# Design review: a nanobody against a BrnT family toxin

The target is a bacterial toxin of the BrnT family, and the binder is a nanobody (VHH) of 118 residues.

Target sequence: MKFVWDEHKNQINIKKHGVSFDEAKEVFDGSPLVYFDVDSSLNEDRYIAIGFSGARLLAVAFVNRDAGTTRIISARKALKSEEKRYGRGY

Starting nanobody: QVKLEESGGGLVQAGGSLRLSCAASGSTDDIFAVGWFRQAPGKEREFVADIILKPDMKYYADSVKGRFTIYRDNYKNTVYLQMNSLKPEDTAVYYCNARSKRAGYNYWGQGTQVTVSS

Structure prediction before any mutation:
């Protein structure tokens, strides 16, 4: 799996959420729960991956691109509701 | 509505293989992910494998990595779980789950029994 992102957005995300996109991509090395983000899917299908980047649980917004490439849009610590959903696995 | 039908379960010796099928029928256009879960007697249901249908992203529980493979047949609306190197610990009822792009909607099959004997 290949990852791409806007580096300017990565810097904003670090300042806003304390999470780099380099850390966020680690979520995809595990077994994340992926769900469709209805509220953010306007002109393209957007998904949320909930998973661990080591010791902390993250929620990573992403879109899928052609050729197995994933574009990271944003990343933050998971909400309590997302933590519960991750535990269910669906 | 979506209906899921699991098949392919049965009795197999340790080290053997089985292939489970999850056939989907009905209004399947909004299904974006299919997963397999399992439940052994007296235990909670646990995640086994997941496939995001477009693009093809696959995830596995650590206990099955390298032994189980999830994949789909685009022509038959069917997702498979190939289970190799089976262990007695894999004994469970296996359920497929389909997740919809419609918020909060998901579907379960009725389950198929897998029994691995020593």
């Amino acid at each position: 799996m290949k990852f791409v992102w806007d580096e300017h957005k990565n810097q904003i995300n670090i300042k806003k959420h304390g999470v780099s996109f380099d850390e966020a991509k680690e979520v995809f090395d595990g077994s994340p729960l992926v769900y469709f983000d209805v509220d953010s899917s306007l002109n393209e299908d957007r998904y949320i991956a909930i998973g661990f980047s080591g010791a902390r649980l993250l929620a990573v917004a992403f879109v899928n691109r052609d050729a197995g490439t994933t574009r990271i849009i944003s990343a933050r610590k998971a909400l309590k509701s997302e933590e519960k959903r991750y535990g269910r696995g669906y | 509505q979506v209906k899921l039908e699991e098949s392919g379960g049965g009795l197999v010796q340790a080290g053997g293989s089985l292939r489970l099928s999850c056939a989907a029928s009905g209004s399947t256009d909004d299904i974006f992910a299919v997963g397999w879960f399992r439940q052994a007697p007296g235990k909670e249901r646990e995640f086994v494998a997941d496939i995001i249908l477009k693009p093809d992203m696959k995830y596995y529980a650590d206990s099955v990595k390298g032994r189980f493979t999830i994949y789909r047949d685009n022509y038959k609306n069917t997702v498979y779980l190939q289970m190799n190197s089976l262990k007695p610990e894999d004994t469970a009822v296996y359920y497929c789950n389909a997740r919809s792009k419609r918020a909060g909607y998901n579907y379960w099959g009725q389950g198929t029994q897998v029994t691995v004997s020593s």

The site centers on target strands carrying Leu33 to Phe36, Tyr47, Phe62 and Asn64. Around them lie helical Phe28, Asp29 and Arg85, and loops bearing Ser31, Pro32, Asp45, Gly89 and Tyr90. Numbering is sequential along each chain and follows no antibody scheme.

All structures and binding effects here were computed, not measured, and may be mistaken. Each mutant was built on, and compared with, the best design to that point, called the current lead.

## 1. Y59F

Binder Tyr59, in CDR2, rested against target Ser31 and Pro32. Removing its hydroxyl gave a predicted gain, and the mutant became the current lead. Phe59 packed against target Phe28, Pro32 and Val34, while binder Phe47 met Ser31. A wholly nonpolar ring probably suited this hydrophobic patch better.

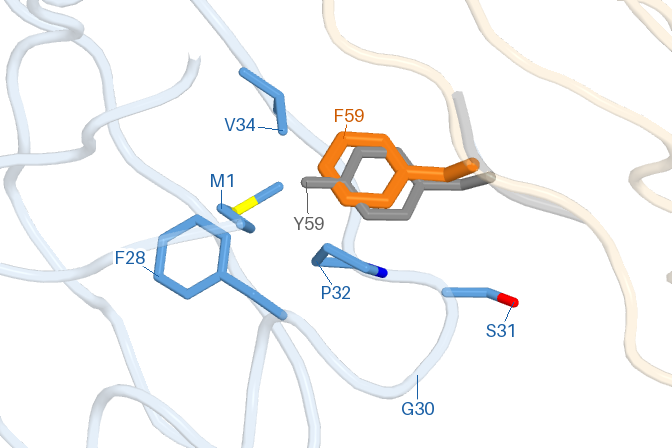
Y59F near target Phe28, Pro32 and Val34, with the old side chain gray, the new one orange and target residues blue. Throughout, dashed lines are the polar contacts of just the one model drawn; a bond that most other predictions lack is treated as absent in the text.

## 2. K101M

In CDR3, Lys101 lay against target Phe36 and formed a salt bridge with Asp45. Methionine was predicted to be harmless but no improvement, so the current lead stayed. Met101 kept the Phe36 contact without the charge, suggesting that the salt bridge contributed little.

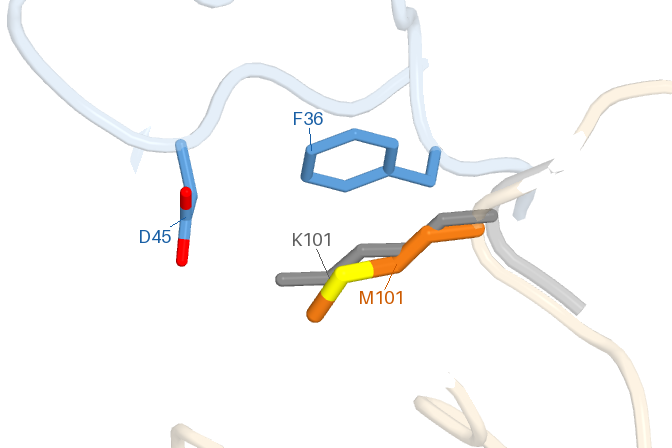
K101M beside target Phe36 and Asp45.

## 3. F32N

Phe32, in CDR1, packed against target Tyr35, Phe36 and Tyr47. The asparagine mutant was superior by the score and became the current lead. Asn32 only grazed Phe36 and Tyr47, binder Pro55 reached Tyr47, and the Lys101 salt bridge disappeared. The contacts do not readily explain the gain, though the old ring may have crowded its aromatic neighbors.

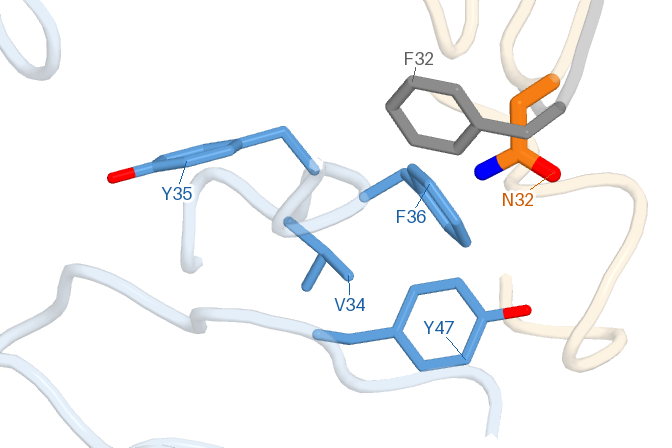
F32N beside target Tyr35, Phe36 and Tyr47.

## 4. F59H

Binder Phe59 now touched target Ser31, Pro32 and Val34. Histidine was strongly disfavored by the calculation. No reliable binding mode emerged, possibly because a polar ring matched this largely nonpolar patch poorly.

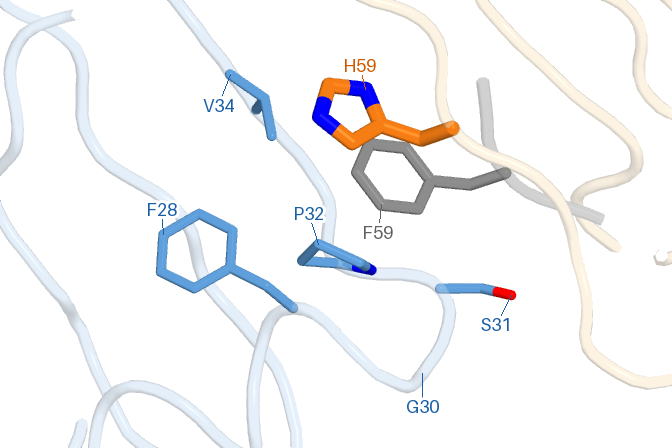
F59H near target Phe28, Pro32 and Val34.

## 5. N32D/I52F/A103L

Binder Asn32 brushed target Phe36 and Tyr47, Ile52 in CDR2 packed on Val34, and Ala103 in CDR3 grazed Val38. Together the substitutions brought a large predicted loss. Asp32 skimmed Phe36, Phe52 contacted Val34 and Tyr47, and Leu103 found no lasting partner. Binder Asn97 and Arg99 both lost target Tyr90, which may have outweighed contacts gained elsewhere, but no single substitution could be blamed.

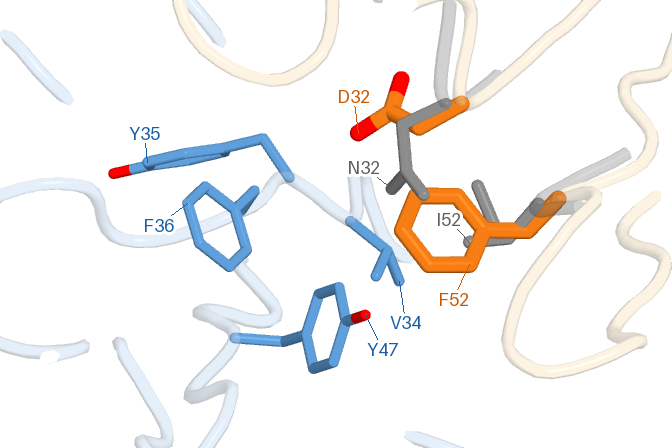
I52F and N32D near target Val34, Phe36 and Tyr47.

## 6. I52R/F59P/N97A

Binder Ile52 and Phe59 shared target Val34, with Phe59 also covering Ser31 and Pro32, while Asn97 in CDR3 touched Tyr90. This mutant was far inferior by the score and could not be placed with confidence. A charge beside Val34, the missing ring or the shortened residue 97 could each have contributed.

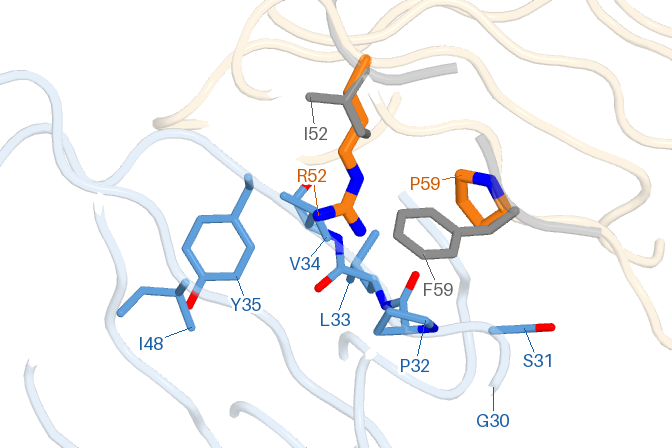
F59P and I52R, overlaid on the earlier pose, near target Pro32, Leu33 and Val34.

## 7. I52T/P55D/F59W

All three positions lay in CDR2: Ile52 on target Val34, Pro55 on Tyr47 and Asn64, and Phe59 on Ser31, Pro32 and Val34. The combination was predicted to be very harmful, and its pose was uncertain. Two nonpolar contacts had turned polar and a third had grown bulkier, any of which might have upset the fit.

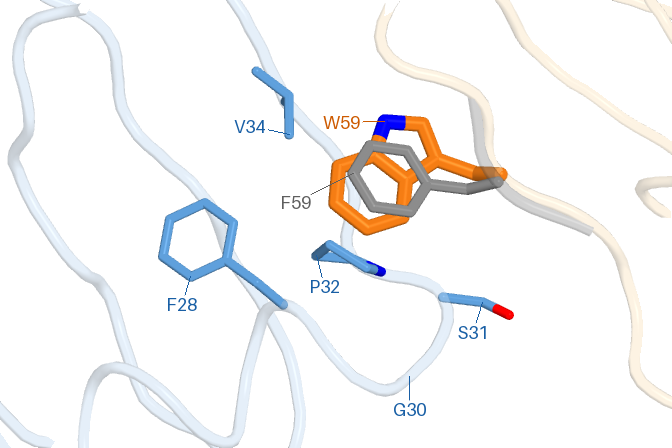
F59W, overlaid on the earlier pose, near target Phe28, Pro32 and Val34.

## 8. K54I/P55D/K101I

The backbone of Lys54, in CDR2, hydrogen-bonded to target Tyr47. Binder Pro55 touched Tyr47 and Asn64, and Lys101 touched Phe36. The calculation heavily disfavored the mutant and yielded no dependable complex. Asp55 recurred from the previous mutant and was a plausible culprit, although it was never tested alone.

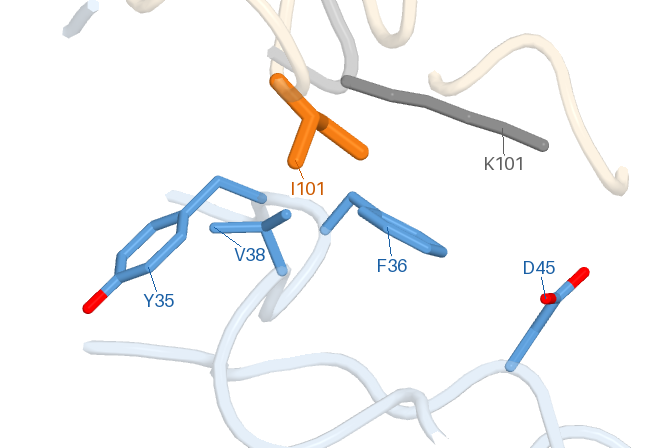
K101I, overlaid on the earlier pose, near target Phe36, Val38 and Asp45.

## 9. A33S

Ala33, in CDR1, had no stable contact with the target. Serine produced a predicted loss. It just reached target Val34, perhaps bringing a hydroxyl to a surface with no partner for it.

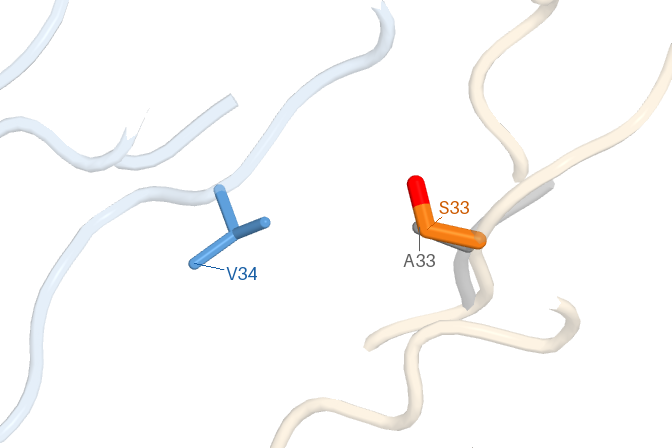
A33S beside target Val34.

## 10. P55K

Binder Pro55 sat against target Tyr47 and Asn64. With lysine there, the design was much inferior by the score and had no trustworthy pose. A long, charged side chain probably suited this partly aromatic surface poorly.

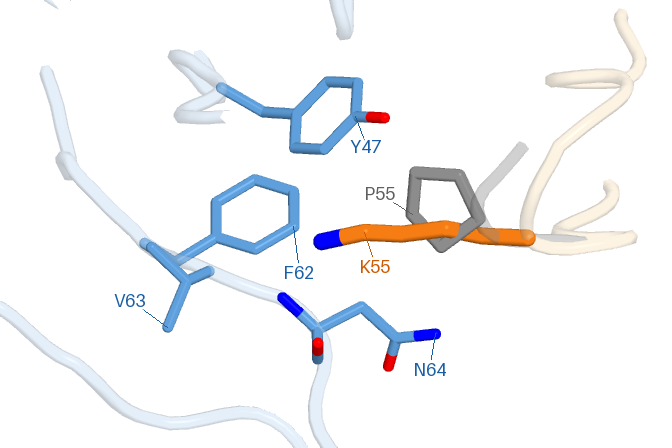
P55K, overlaid on the earlier pose, near target Tyr47, Phe62 and Asn64.

## 11. F59Y

This substitution restored the starting tyrosine where binder Phe59 met target Ser31, Pro32 and Val34. The predicted loss was large, and no convincing pose remained. The hydroxyl again appeared unwelcome. The starting design had held a pose with Tyr59, so its cost may have depended on binder residue 32, now asparagine.

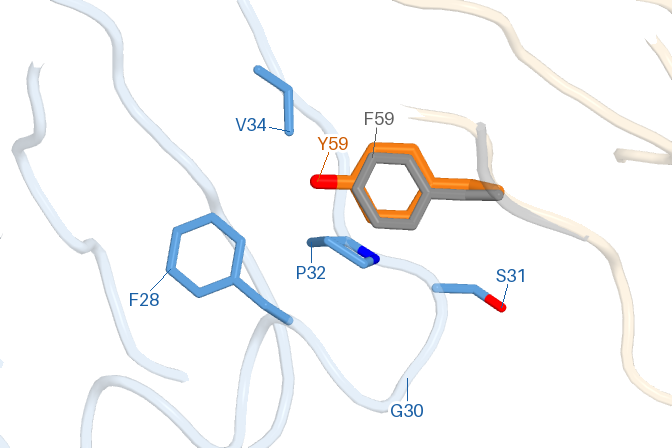
F59Y, overlaid on the earlier pose, near target Phe28, Pro32 and Val34.

## 12. N97S

Binder Asn97 packed against target Tyr90. Shortening it to serine was predicted to be very harmful. Ser97 made no steady contact, and the nanobody shifted. Despite some new packing, it lost the backbone hydrogen bonds from Lys54 and Tyr60 to target Tyr47 and Ser31, respectively. Asn97 may have helped set the binding orientation.

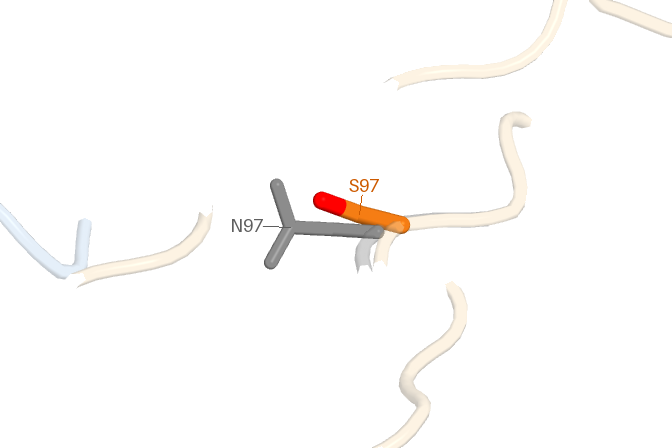
N97S, with the old binder laid onto the new pose and no target residue close enough to draw.

## 13. N32W

Binder Asn32 made only glancing contact with target Phe36 and Tyr47. Tryptophan proved far inferior by the score. It packed widely, against target Val34, Tyr35, Phe36 and Tyr47, but binder Lys54 and Pro55 both lost Tyr47. The large ring probably displaced CDR2, so broader contact at one position did not make a better interface.

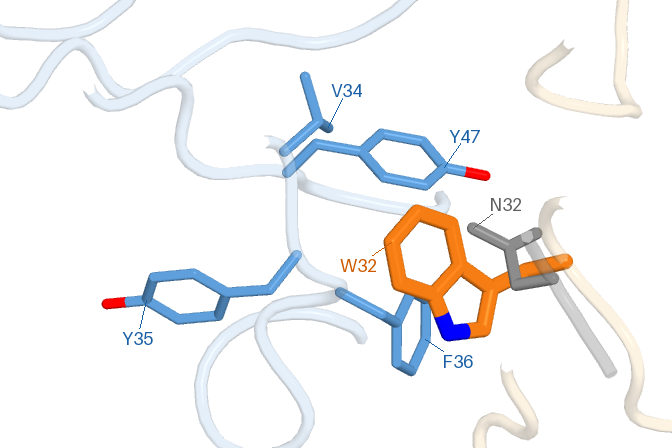
N32W among target Val34, Tyr35, Phe36 and Tyr47.

## 14. R99I

Arg99, in CDR3, hydrogen-bonded to the backbone of target Val34 and packed on Tyr90, close to the like-charged Arg85. The calculation strongly disfavored isoleucine, and the binding mode became uncertain. Losing the side chain's reach and hydrogen bond likely cost more than any relief from repulsion.

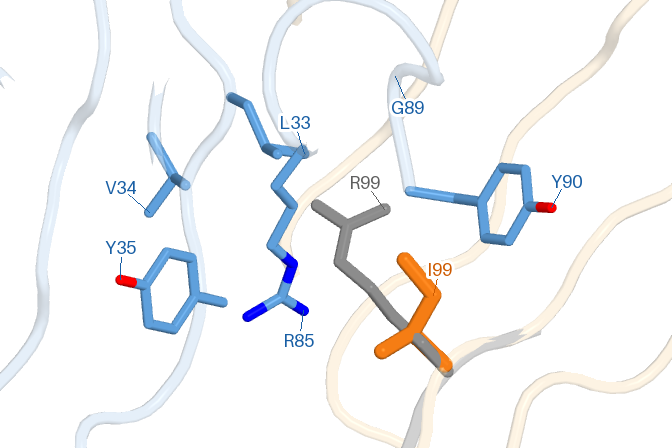
R99I, overlaid on the earlier pose, near target Val34, Arg85 and Tyr90.

## 15. P55N

Binder Pro55, on target Tyr47 and Asn64, was changed to asparagine. A large predicted loss followed, without a credible pose. Since a neutral amide fared as poorly as lysine, polarity looked like a broader problem here than charge.

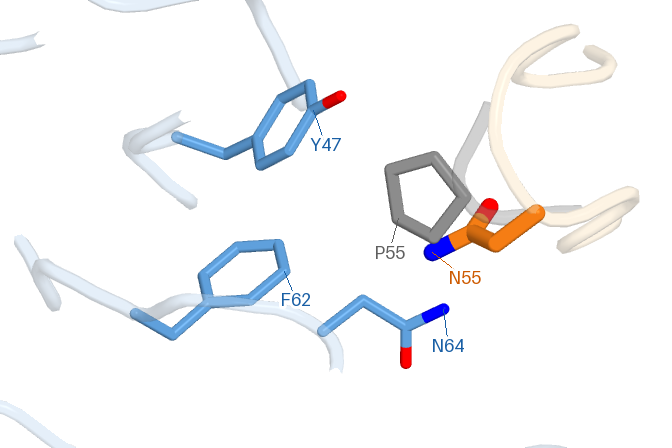
P55N, overlaid on the earlier pose, near target Tyr47, Phe62 and Asn64.

## 16. N32L/P55I/Y105E

Binder Asn32 grazed target Phe36 and Tyr47, Pro55 touched Tyr47 and Asn64, and Tyr105 in CDR3 had no steady partner. The calculation favored this mutant, which became the current lead. Leu32 packed against target Tyr35, Phe36 and Tyr47, Ile55 added Phe62 to proline's contacts, and Glu105 stayed unengaged. Binder Phe59 regained target Phe28 and Lys65 hydrogen-bonded to the Asp29 backbone, though Lys54 lost its bond to Tyr47. Medium-sized aliphatic side chains plausibly fitted the aromatic surface without crowding it, but no substitution was isolated.

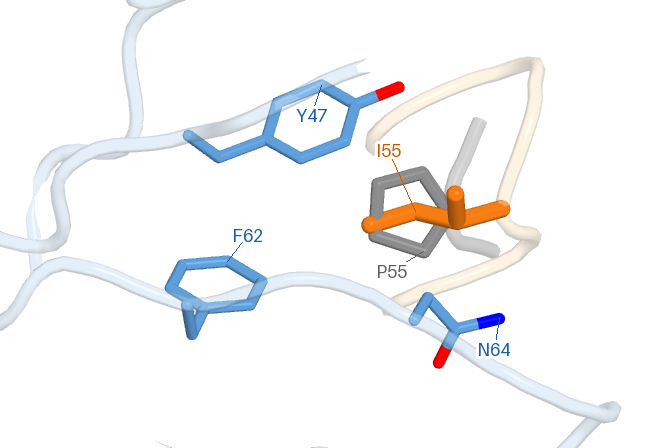
P55I beside target Tyr47, Phe62 and Asn64.

## 17. R99K/K101R/N106T

In CDR3, Arg99 packed on target Leu33 and Tyr90 and bonded to the Val34 backbone, Lys101 touched Phe36, and Asn106 touched Tyr90. These conservative substitutions were together predicted to be harmful. Lys99 kept the hydrogen bond and Tyr90 but lost Leu33, Arg101 stayed on Phe36, and Thr106 scarcely reached Tyr90. Thinner packing was a possible cause.

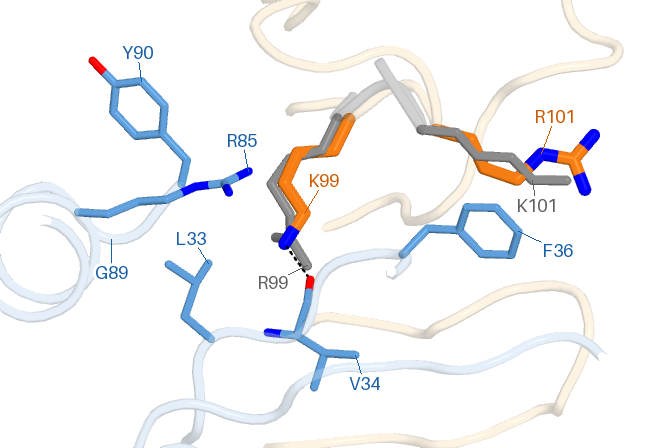
R99K and K101R near target Leu33, Val34, Phe36 and Tyr90.

## 18. L32F/A33S/F59Y

Binder Leu32 contacted target Tyr35, Phe36 and Tyr47, Ala33 had no steady partner, and Phe59 covered Phe28, Pro32 and Val34. The mutant was inferior by the score. Phe32 missed Tyr47, Tyr59 missed Phe28, and Ser33 remained unengaged. Binder Ile55 and Met57 also lost target Phe62 and Phe28, respectively. Weaker CDR2 packing may explain the loss, though the three effects could not be separated.

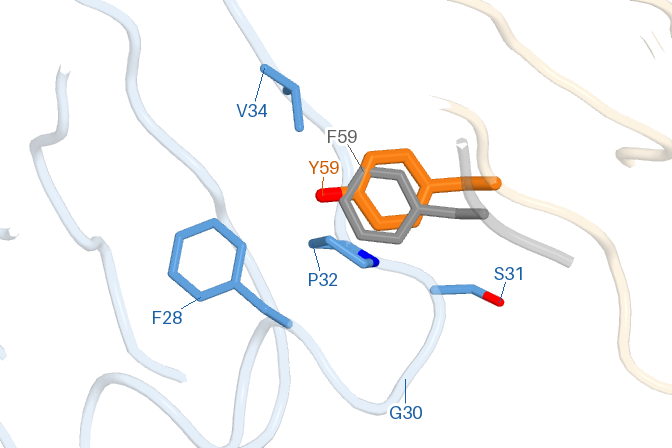
F59Y near target Phe28, Pro32 and Val34.

## The final design

The best design was mutant 16, carrying F32L/P55I/Y59F/Y105E relative to the start. It was far superior to the starting nanobody by the score, with a confidently predicted interface.

Final sequence: QVKLEESGGGLVQAGGSLRLSCAASGSTDDILAVGWFRQAPGKEREFVADIILKIDMKFYADSVKGRFTIYRDNYKNTVYLQMNSLKPEDTAVYYCNARSKRAGENYWGQGTQVTVSS

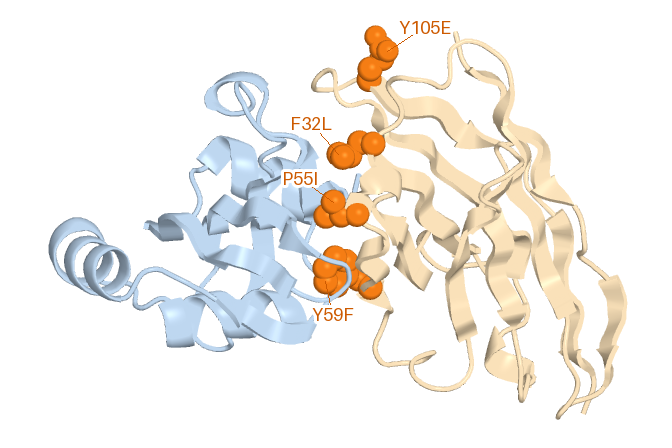
The final complex, with the target pale blue, the binder pale orange and side chains that differ from the start as orange spheres.

## What this target wants

The predictions favor a nonpolar CDR2 face: Phe59 on target Phe28, Pro32 and Val34, Ile52 on Val34, and Ile55 on Tyr47, Phe62 and Asn64. Binder Met57, never varied, covers target Met1, Phe28 and Phe62. At binder position 32, facing target Tyr35, Phe36 and Tyr47, they favor a modest side chain such as leucine or asparagine.

In CDR3, they favor keeping Asn97 and Arg99, whose side chain reaches the target's Val34 backbone. Binder Phe37, Arg99, Asn106 and Trp108 gather around target Tyr90. Position 101 tolerates lysine or methionine against target Phe36, with no apparent need for its salt bridge.

The calculations argue against large aromatics at binder position 32, serine at 33 or 97, polar or charged residues at 55, polar rings at 59, and isoleucine at 99.